# Fitting a nanobody to an integrase domain

How does one small protein grip a surface that is both oily and charged? On this target, the integrase DNA-binding domain-containing protein from Gammaproteobacteria, glutamates shared a helix with nonpolar side chains, close to an arginine-rich stretch. Covering nonpolar surface is usually favorable, but burying a charge without a partner is costly.

A script chose swaps in a nanobody, applying each set to the best design so far, called the working design. Nothing was measured in a lab: the structures and the outcomes were all computed.

Target sequence: MARPLNRLTARAVQTLITAGYHADGGGLYLLVKHSGTKSWVLRYRRQGRLREMGLGAVRLFGLQEARAVALEQQKLLAQGKDPIDERRCTRVVGATFG

Starting nanobody: DVQLVESGGGLVQAGGSLGLSCAASGTISSINAMGWYRQAPGKQREMVATSVGTSPPIYADSAKGRFTISRDNAKNTVYLQMNSLKPEDTAVYYCNYRGFNPDGGAGDYWGQGTQVTVSS

The two are predicted to dock like this:
């Protein structure tokens, strides 16, 4: 049975204070810590194990952007790639002479 | 650090088209958000279009159906094709980059902006 998507609203993201995980769908959660800080996390299964990946602070990524980042990670999973491994890849672009 | 260079602004007649580009350089994360924001005189800066990885773009309602954001990942360059331009599209257009850094202070970088003026 498919889980519902888009369960959160922008207002709910701003007003939720209950500590814990608040699902949006598709493995995307708003995590409210006991300290009151809010962040986005992605929960997914890989090789039979539940994994969790932080996606960033709510103050930097709004609900629509968090959904887009989560979708990008789900696309990597569909390609057989682990999003945590892919995140470690950064590159320097546009460097001039050394 | 990330540096952004926008180009493509200018003056265009209503109903016309204009393409913007923005090249990112510096330390680029493999997944990032790049997009276009605009600010008209006396108004707050607003999102126009945002591209995250290979996901479907996010568009403001005012841009849907007329504007298309695209990316060249090899060049870390984002483009905004603006069609059917209206005088209300007149604004300074800013390129934005946000590095995917979920555990710390994510980089939030802005270009200097490029003027788009649509005459009636």
């Amino acid at each position: 049975m498919a889980r519902p998507l888009n369960r959160l609203t922008a207002r709910a993201v701003q007003t939720l204070i209950t500590a814990g995980y608040h699902a949006d769908g598709g493995g995307l959660y708003l995590l409210v810590k006991h300290s009151g800080t809010k962040s986005w996390v992605l929960r997914y299964r890989r090789q039979g194990r539940l994994r969790e990946m932080g996606l960033g602070a709510v103050r930097l990524f709004g609900l629509q952007e968090a959904r887009a980042v989560a979708l990008e990670q789900q696309k990597l999973l569909a390609q057989g790639k682990d999003p945590i491994d892919e995140r470690r890849c950064t590159r320097v672009v546009g460097a001039t002479f050394g | 650090d990330v540096q952004l260079v926008e180009s493509g602004g200018g003056l265009v007649q209503a109903g016309g088209s204009l393409g913007l580009s923005c090249a990112a350089s510096g330390t680029i994360s493999s997944i990032n958000a790049m997009g276009w924001y605009r600010q008209a005189p006396g108004k707050q800066r607003e999102m126009v279009a945002t591209s995250v990885g290979t996901s479907p773009p996010i568009y403001a309602d005012s841009a849907k159906g007329r504007f298309t954001i695209s990316r060249d990942n090899a060049k870390n360059t984002v483009y905004l094709q603006m069609n059917s331009l209206k005088p209300e599209d007149t604004a300074v257009y800013y390129c934005n980059y946000r590095g995917f850094n979920p555990d710390g202070g994510a980089g939030d970088y802005w270009g200097q902006g490029t003027q788009v003026t649509v005459s009636s």

Numbering runs sequentially along each chain, with no antibody scheme. The binder started with all three of its binding loops on the target. In CDR1, G26, I28 and S30 made backbone hydrogen bonds along the target's C89 to V93. In CDR2, V52 and I58 lay against the helix, while T54 and S55 hydrogen-bonded to its E72. In CDR3, R98 formed a salt bridge with the target's E65, and F100 rested on its L55, V69 and R87.

## Step 1

S29T + S55D made the modelled interaction weaker, and the variant could not be placed reliably. S29 in CDR1 had only grazed the target's C89 and T90, while S55 in CDR2 had bonded to E72 through its backbone. A larger, charged side chain may have fitted poorly beside that glutamate, though S29T could also have contributed. The starting design stayed.

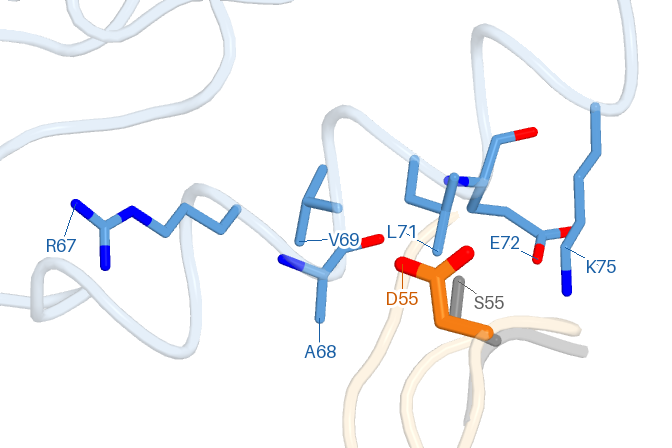
S55D laid onto the earlier pose near the target's A68, L71 and E72, with the old side chain gray, the new one orange and target residues blue. The close-ups each come from a single predicted structure, whose polar contacts are dashed; the discussion ignores those that don't recur across predictions.

## Step 2

With T54S + G107T + D108N, the binder was predicted to bind more tightly, and this became the working design. In CDR2, S54 kept threonine's hydrogen bonds to the target's E72 and also reached K75. Losing a methyl group may have freed the hydroxyl to serve both. Elsewhere, the binder's I31 gained packing on the target's Q73 and L76. Neither CDR3 swap made steady contact, but indirect effects could not be excluded.

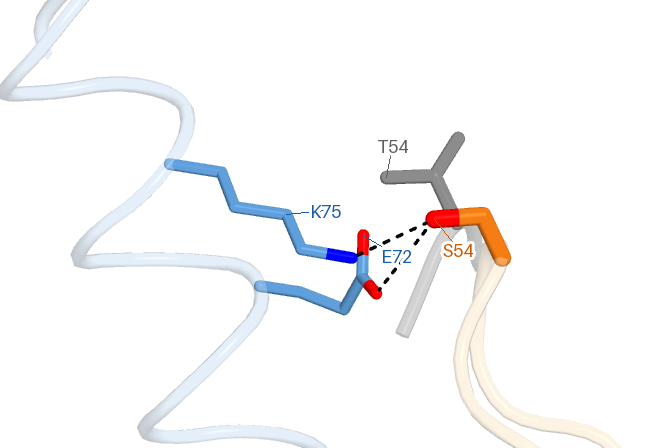
T54S beside the target's E72 and K75.

## Step 3

S30Y + S55R + P102D made the modelled interaction much weaker and was dropped. Position 30 in CDR1 stayed marginal as tyrosine. R55 packed against the target's A68, L71 and E72, which serine had only brushed, yet formed no salt bridge. In CDR3, P102 had rested on the target's I84, whereas D102 merely skimmed R88. Trading that nonpolar contact for an unpaired charge may have hurt.

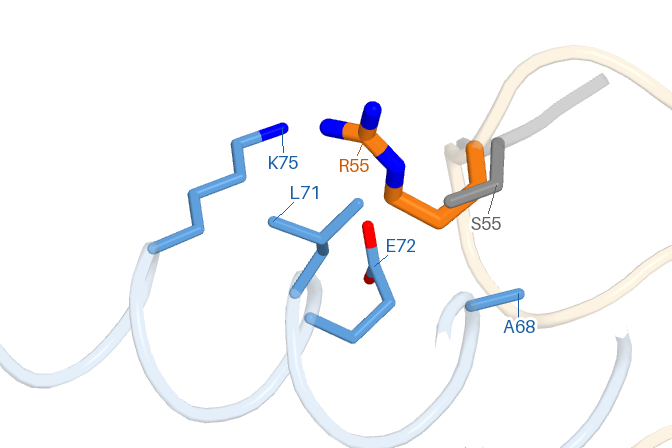
S55R with the target's A68, L71, E72 and K75.

## Step 4

The modelled interaction got stronger with G53S + N101Q + G104S, and all three were carried forward. S53 in CDR2 packed on the target's E72, and the longer Q101 in CDR3 settled on R87, turning glancing contacts into closer ones. S104 made a backbone hydrogen bond to the target's G54, where glycine had made no steady contact. Serine, being less flexible, may have steadied both loops. These gains apparently outweighed the binder's S54 losing its bond to K75 and its backbone bond to E72.

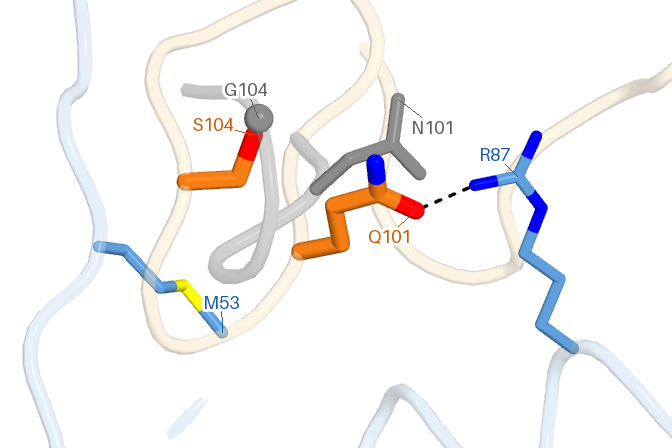
N101Q and G104S near the target's M53 and R87.

## Step 5

G26M + F100M + G105L was predicted to bind far more weakly, with no trustworthy pose, and was discarded. The binder's F100 had covered a nonpolar patch formed by the target's M53, L55, F61 and V69, which flexible methionine might fill less well than a ring. Both glycines had been at the fringe of the interface, but adding side chains there could have distorted CDR1 or CDR3.

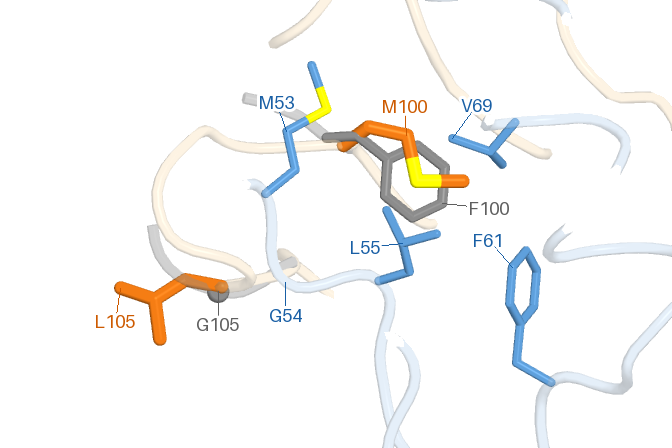
F100M and G105L laid onto the earlier pose by the target's M53, G54, L55, F61 and V69.

## Step 6

R98K + F100W + S104T, all in CDR3, left the modelled interaction about level, so the working design stood. The pose shifted. K98 kept arginine's packing on the target's L60 and F61, adding a salt bridge to E65 and a bond to L60's backbone. W100 still covered F61 and V69 and hydrogen-bonded to the backbone of the target's L55. T104 lost serine's bond to the target's G54. Gains and losses seemed to cancel.

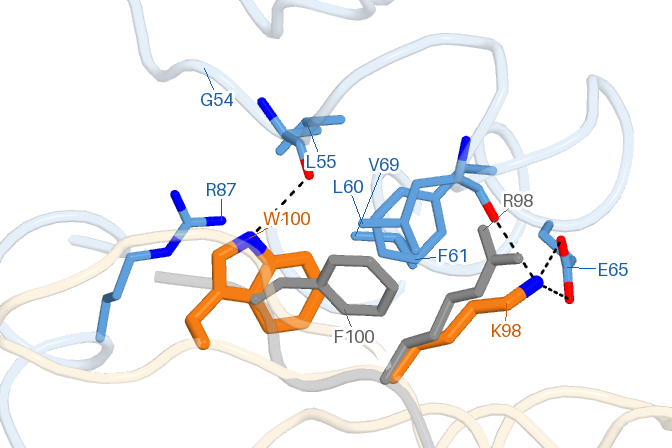
F100W and R98K, with the old binder laid onto the new pose, near the target's L55, L60, F61 and E65.

## Step 7

Predicted binding fell sharply with S30D + D103Y + S104L, which was not kept. In a shifted pose, D30 left serine's contacts with the target's P83 and E86 for a backbone bond to C89 and a salt bridge to R91. CDR3 fared worse. D103 had paired with the target's R51 and hydrogen-bonded to E52, while Y103 only packed on I84, and L104 lost the bond to the target's G54. The new salt bridge apparently could not repay those losses.

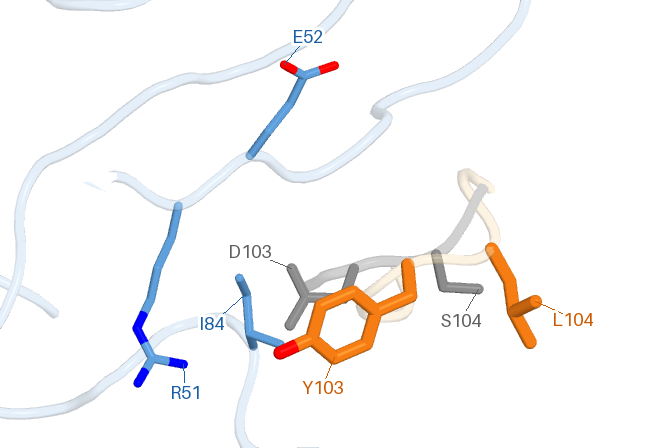
D103Y and S104L with the target's R51, E52 and I84.

## Step 8

I31V + S53T + I58L weakened the modelled interaction greatly, leaving the working design unchanged. The shorter V31 in CDR1 still met the target's E72 and Q73 but no longer reached L76. In CDR2, T53 and L58 kept their predecessors' partners on the helix. Elsewhere, the binder's A33 left the target's F61, and its Y37 lost a bond to L60. These modest changes did not fully explain so large a drop.

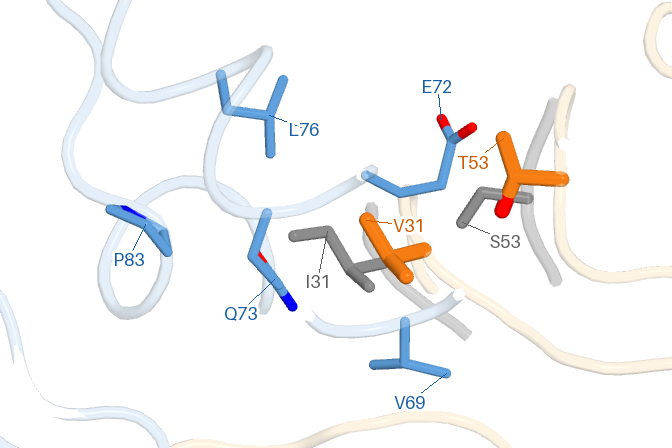
I31V and S53T near the target's V69, E72, Q73 and L76.

## Step 9

G26F + S54N + F100I was predicted to bind much more weakly and was set aside, without a dependable pose. The binder's G26 had skimmed the target's V92 and G94, S54 had hydrogen-bonded to E72, and F100 had covered the nonpolar patch. Isoleucine is hydrophobic but lacks a flat face, and asparagine is bulkier than serine. Either might have spoiled the fit, as might a ring replacing glycine.

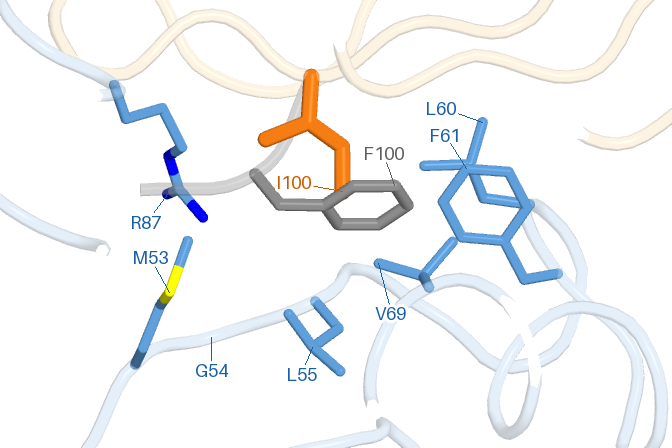
F100I among the target's M53, L55, F61 and V69.

## Step 10

Q101N + T107G strengthened the modelled interaction and gave the new working design. Both swaps restored starting residues in CDR3, now alongside the other retained changes. N101 packed on the target's C89 instead of R87, and G107 brushed L60, where threonine had made no steady contact.

The pose shifted too. The binder's S25 packed on the target's V92, G26 bonded to that residue's backbone, and T27 packed on C89, while I31 left E72 and Q73. A smaller, more flexible CDR3 may have let CDR1 settle along the target's backbone.

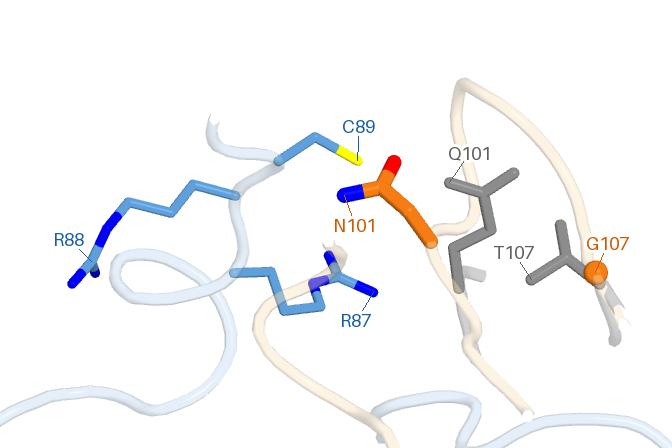
Q101N and T107G, with the old binder laid onto the new pose, near the target's R87, R88 and C89.

## Step 11

The modelled interaction became far weaker with V52G + S55N + I58V, and the variant, which had no reliable placement, was dropped. All three CDR2 residues had faced the target's helix: V52 on E65, A68 and V69, I58 on Q64 and E65, and S55 hydrogen-bonded to A68 and E72. Trimming two nonpolar side chains while enlarging the serine probably disturbed a close fit.

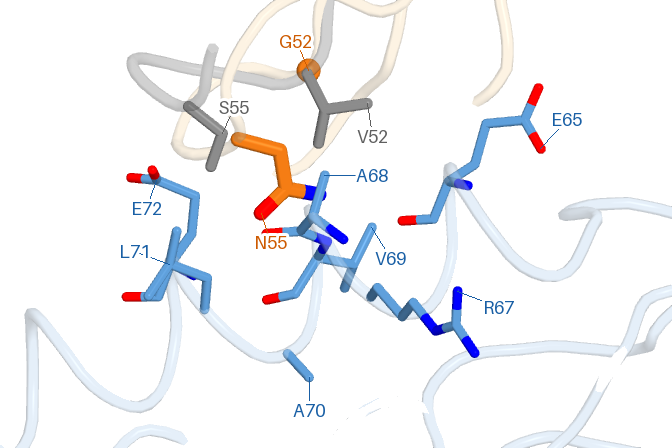
S55N and V52G laid onto the earlier pose by the target's E65, A68, V69 and E72.

## Step 12

T50K + F100W + N101I was predicted to bind far less tightly and went no further. K50 in CDR2 formed a salt bridge with the target's E65, which threonine had hardly reached. However, F100 had spanned the target's G54, L55, G56, L60 and F61, whereas W100 kept only L55, and I101 lost asparagine's contact with C89. Tryptophan had been tolerated in step 6, so its fit probably depended on the pose and the accompanying swaps.

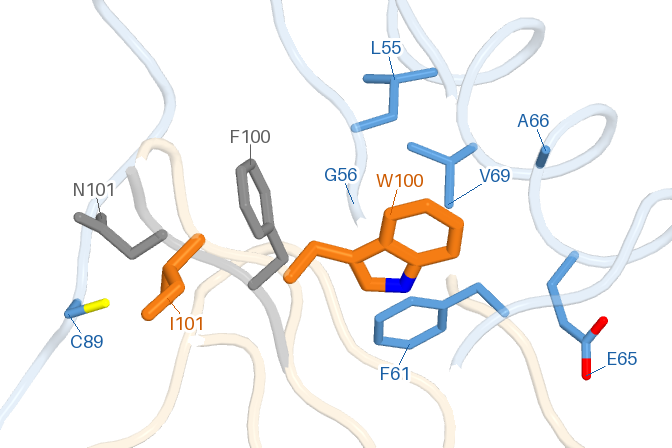
F100W and N101I near the target's L55, F61, V69 and C89.

## Step 13

G26P + S54L left the modelled interaction much weaker, with no credible pose, and neither swap was kept. The binder's G26 had shared a backbone hydrogen bond with the target's V92, and S54 had bonded to E72 and K75. Proline lacks a backbone NH and restricts the chain's shape, while leucine's side chain cannot hydrogen-bond. Either could have loosened an anchor.

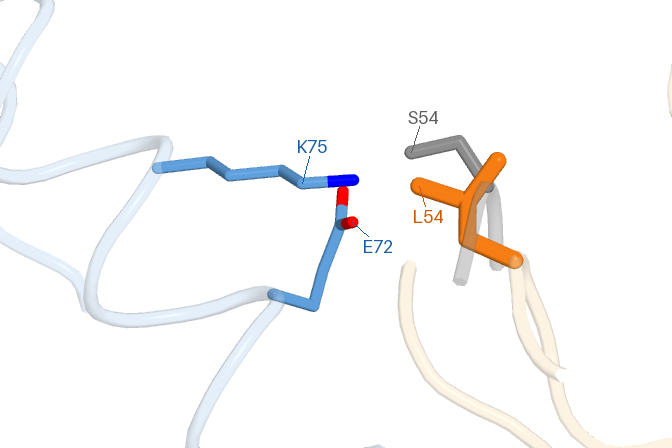
S54L beside the target's E72 and K75.

## Step 14

With S29T + G107K, the binder was predicted to bind more weakly, so the working design remained. Before and after, position 29 only grazed the target's R88 and C89, and position 107 only grazed L60. Elsewhere, the binder's F100 lost the target's F61, I31 lost R87 and V52 lost E65. The cost therefore looked indirect, and the swapped residues' own contacts did not explain it.

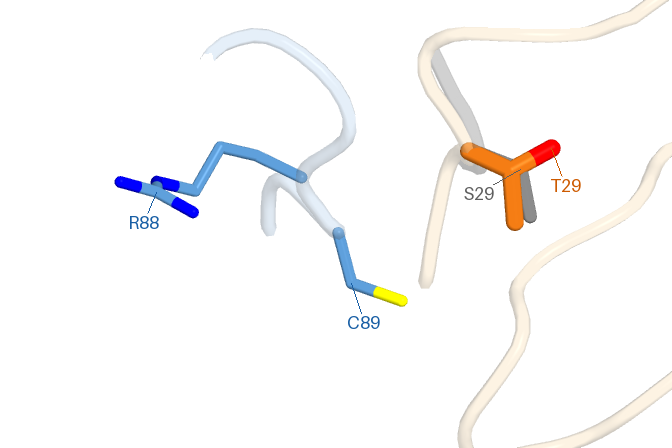
S29T next to the target's R88 and C89.

## Step 15

I28H + N101D made the modelled interaction far weaker and was discarded. I28 in CDR1 had bonded to the backbone of the target's T90 and packed on V92, but the more polar H28 only brushed T90. D101 left the target's C89 and formed no salt bridge with nearby R87 or R91. As the pose shifted, the binder's S25, G26 and T27 lost contacts too, suggesting that this stretch had peeled away.

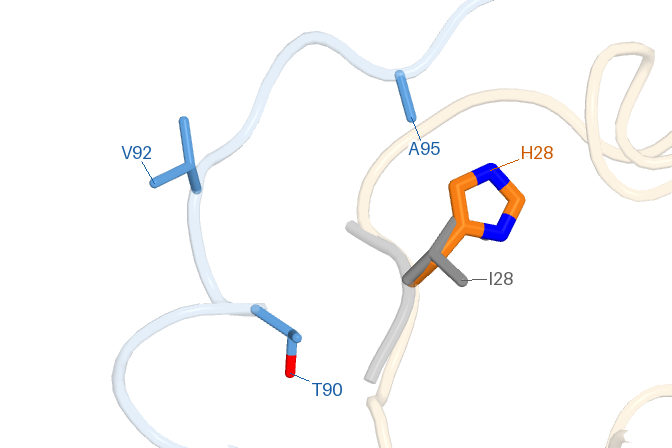
I28H near the target's T90, V92 and A95.

## Step 16

Predicted binding dropped steeply with T50R + S54H, which gave no reliable pose and was not retained. In CDR2, T50 had scarcely met the target's E65, while S54 had bonded to both E72 and K75. Histidine, like asparagine and leucine before it, may have been too large for that spot, though the long arginine could also have crowded the interface.

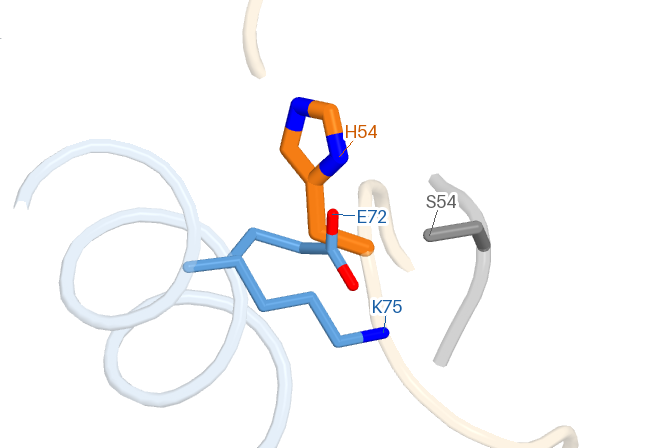
S54H laid onto the earlier pose by the target's E72 and K75.

## Step 17

I28P + S30T + F100L was predicted to bind much more weakly, could not be placed with confidence, and was dropped. The binder's I28 and S30 had hydrogen-bonded to the backbone of the target's T90 and R88, a pairing that proline or a branched threonine might disturb. Leucine also took away the ring that had covered the target's L55, L60 and F61.

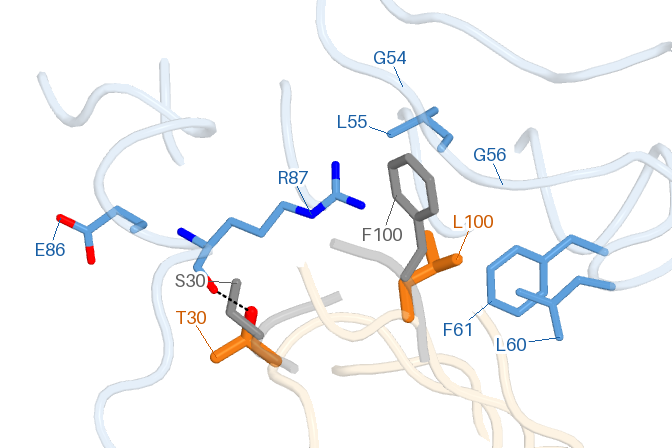
F100L and S30T near the target's L55, L60, F61, E86 and R87.

## What this target wants

The best design came from step 10 and differed from the start by G53S + T54S + G104S + D108N. It was predicted to bind far more tightly than the starting nanobody, although its modelled interface was only moderately confident.

Final nanobody: DVQLVESGGGLVQAGGSLGLSCAASGTISSINAMGWYRQAPGKQREMVATSVSSSPPIYADSAKGRFTISRDNAKNTVYLQMNSLKPEDTAVYYCNYRGFNPDSGAGNYWGQGTQVTVSS

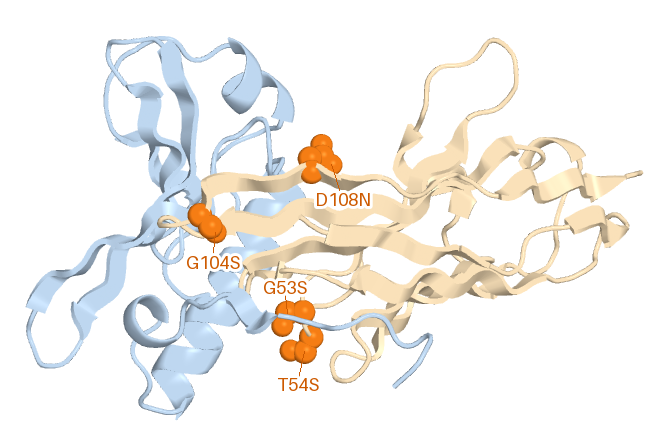
The final complex, with the target pale blue, the binder pale orange and side chains that differ from the start as orange spheres.

Every step combined swaps, so the preferences at individual positions remained inferences. In CDR2, the predictions favored small hydroxyl side chains: S53, S54 and S55 all hydrogen-bonded to the target's E72, with S54 also reaching K75. Beside them, the binder's nonpolar V52 and I58 lay against the helix.

In CDR3, they favored an aromatic ring at 100 over the target's L55, L60 and F61, most dependably phenylalanine. A positive side chain at 98 paired with the target's E65, and the binder's N101 and P102 rested on its C89 and R87. In CDR1, they favored G26, I28 and S30 pairing with the target's backbone from R88 to V92, and I31 packing on its F61, V69 and R87.

The predictions argued against larger side chains at the binder's 26, 54 and 55, nonaromatic ones at 100, and proline in the paired stretch of CDR1. New salt bridges did not rescue variants that gave up existing packing or backbone hydrogen bonds.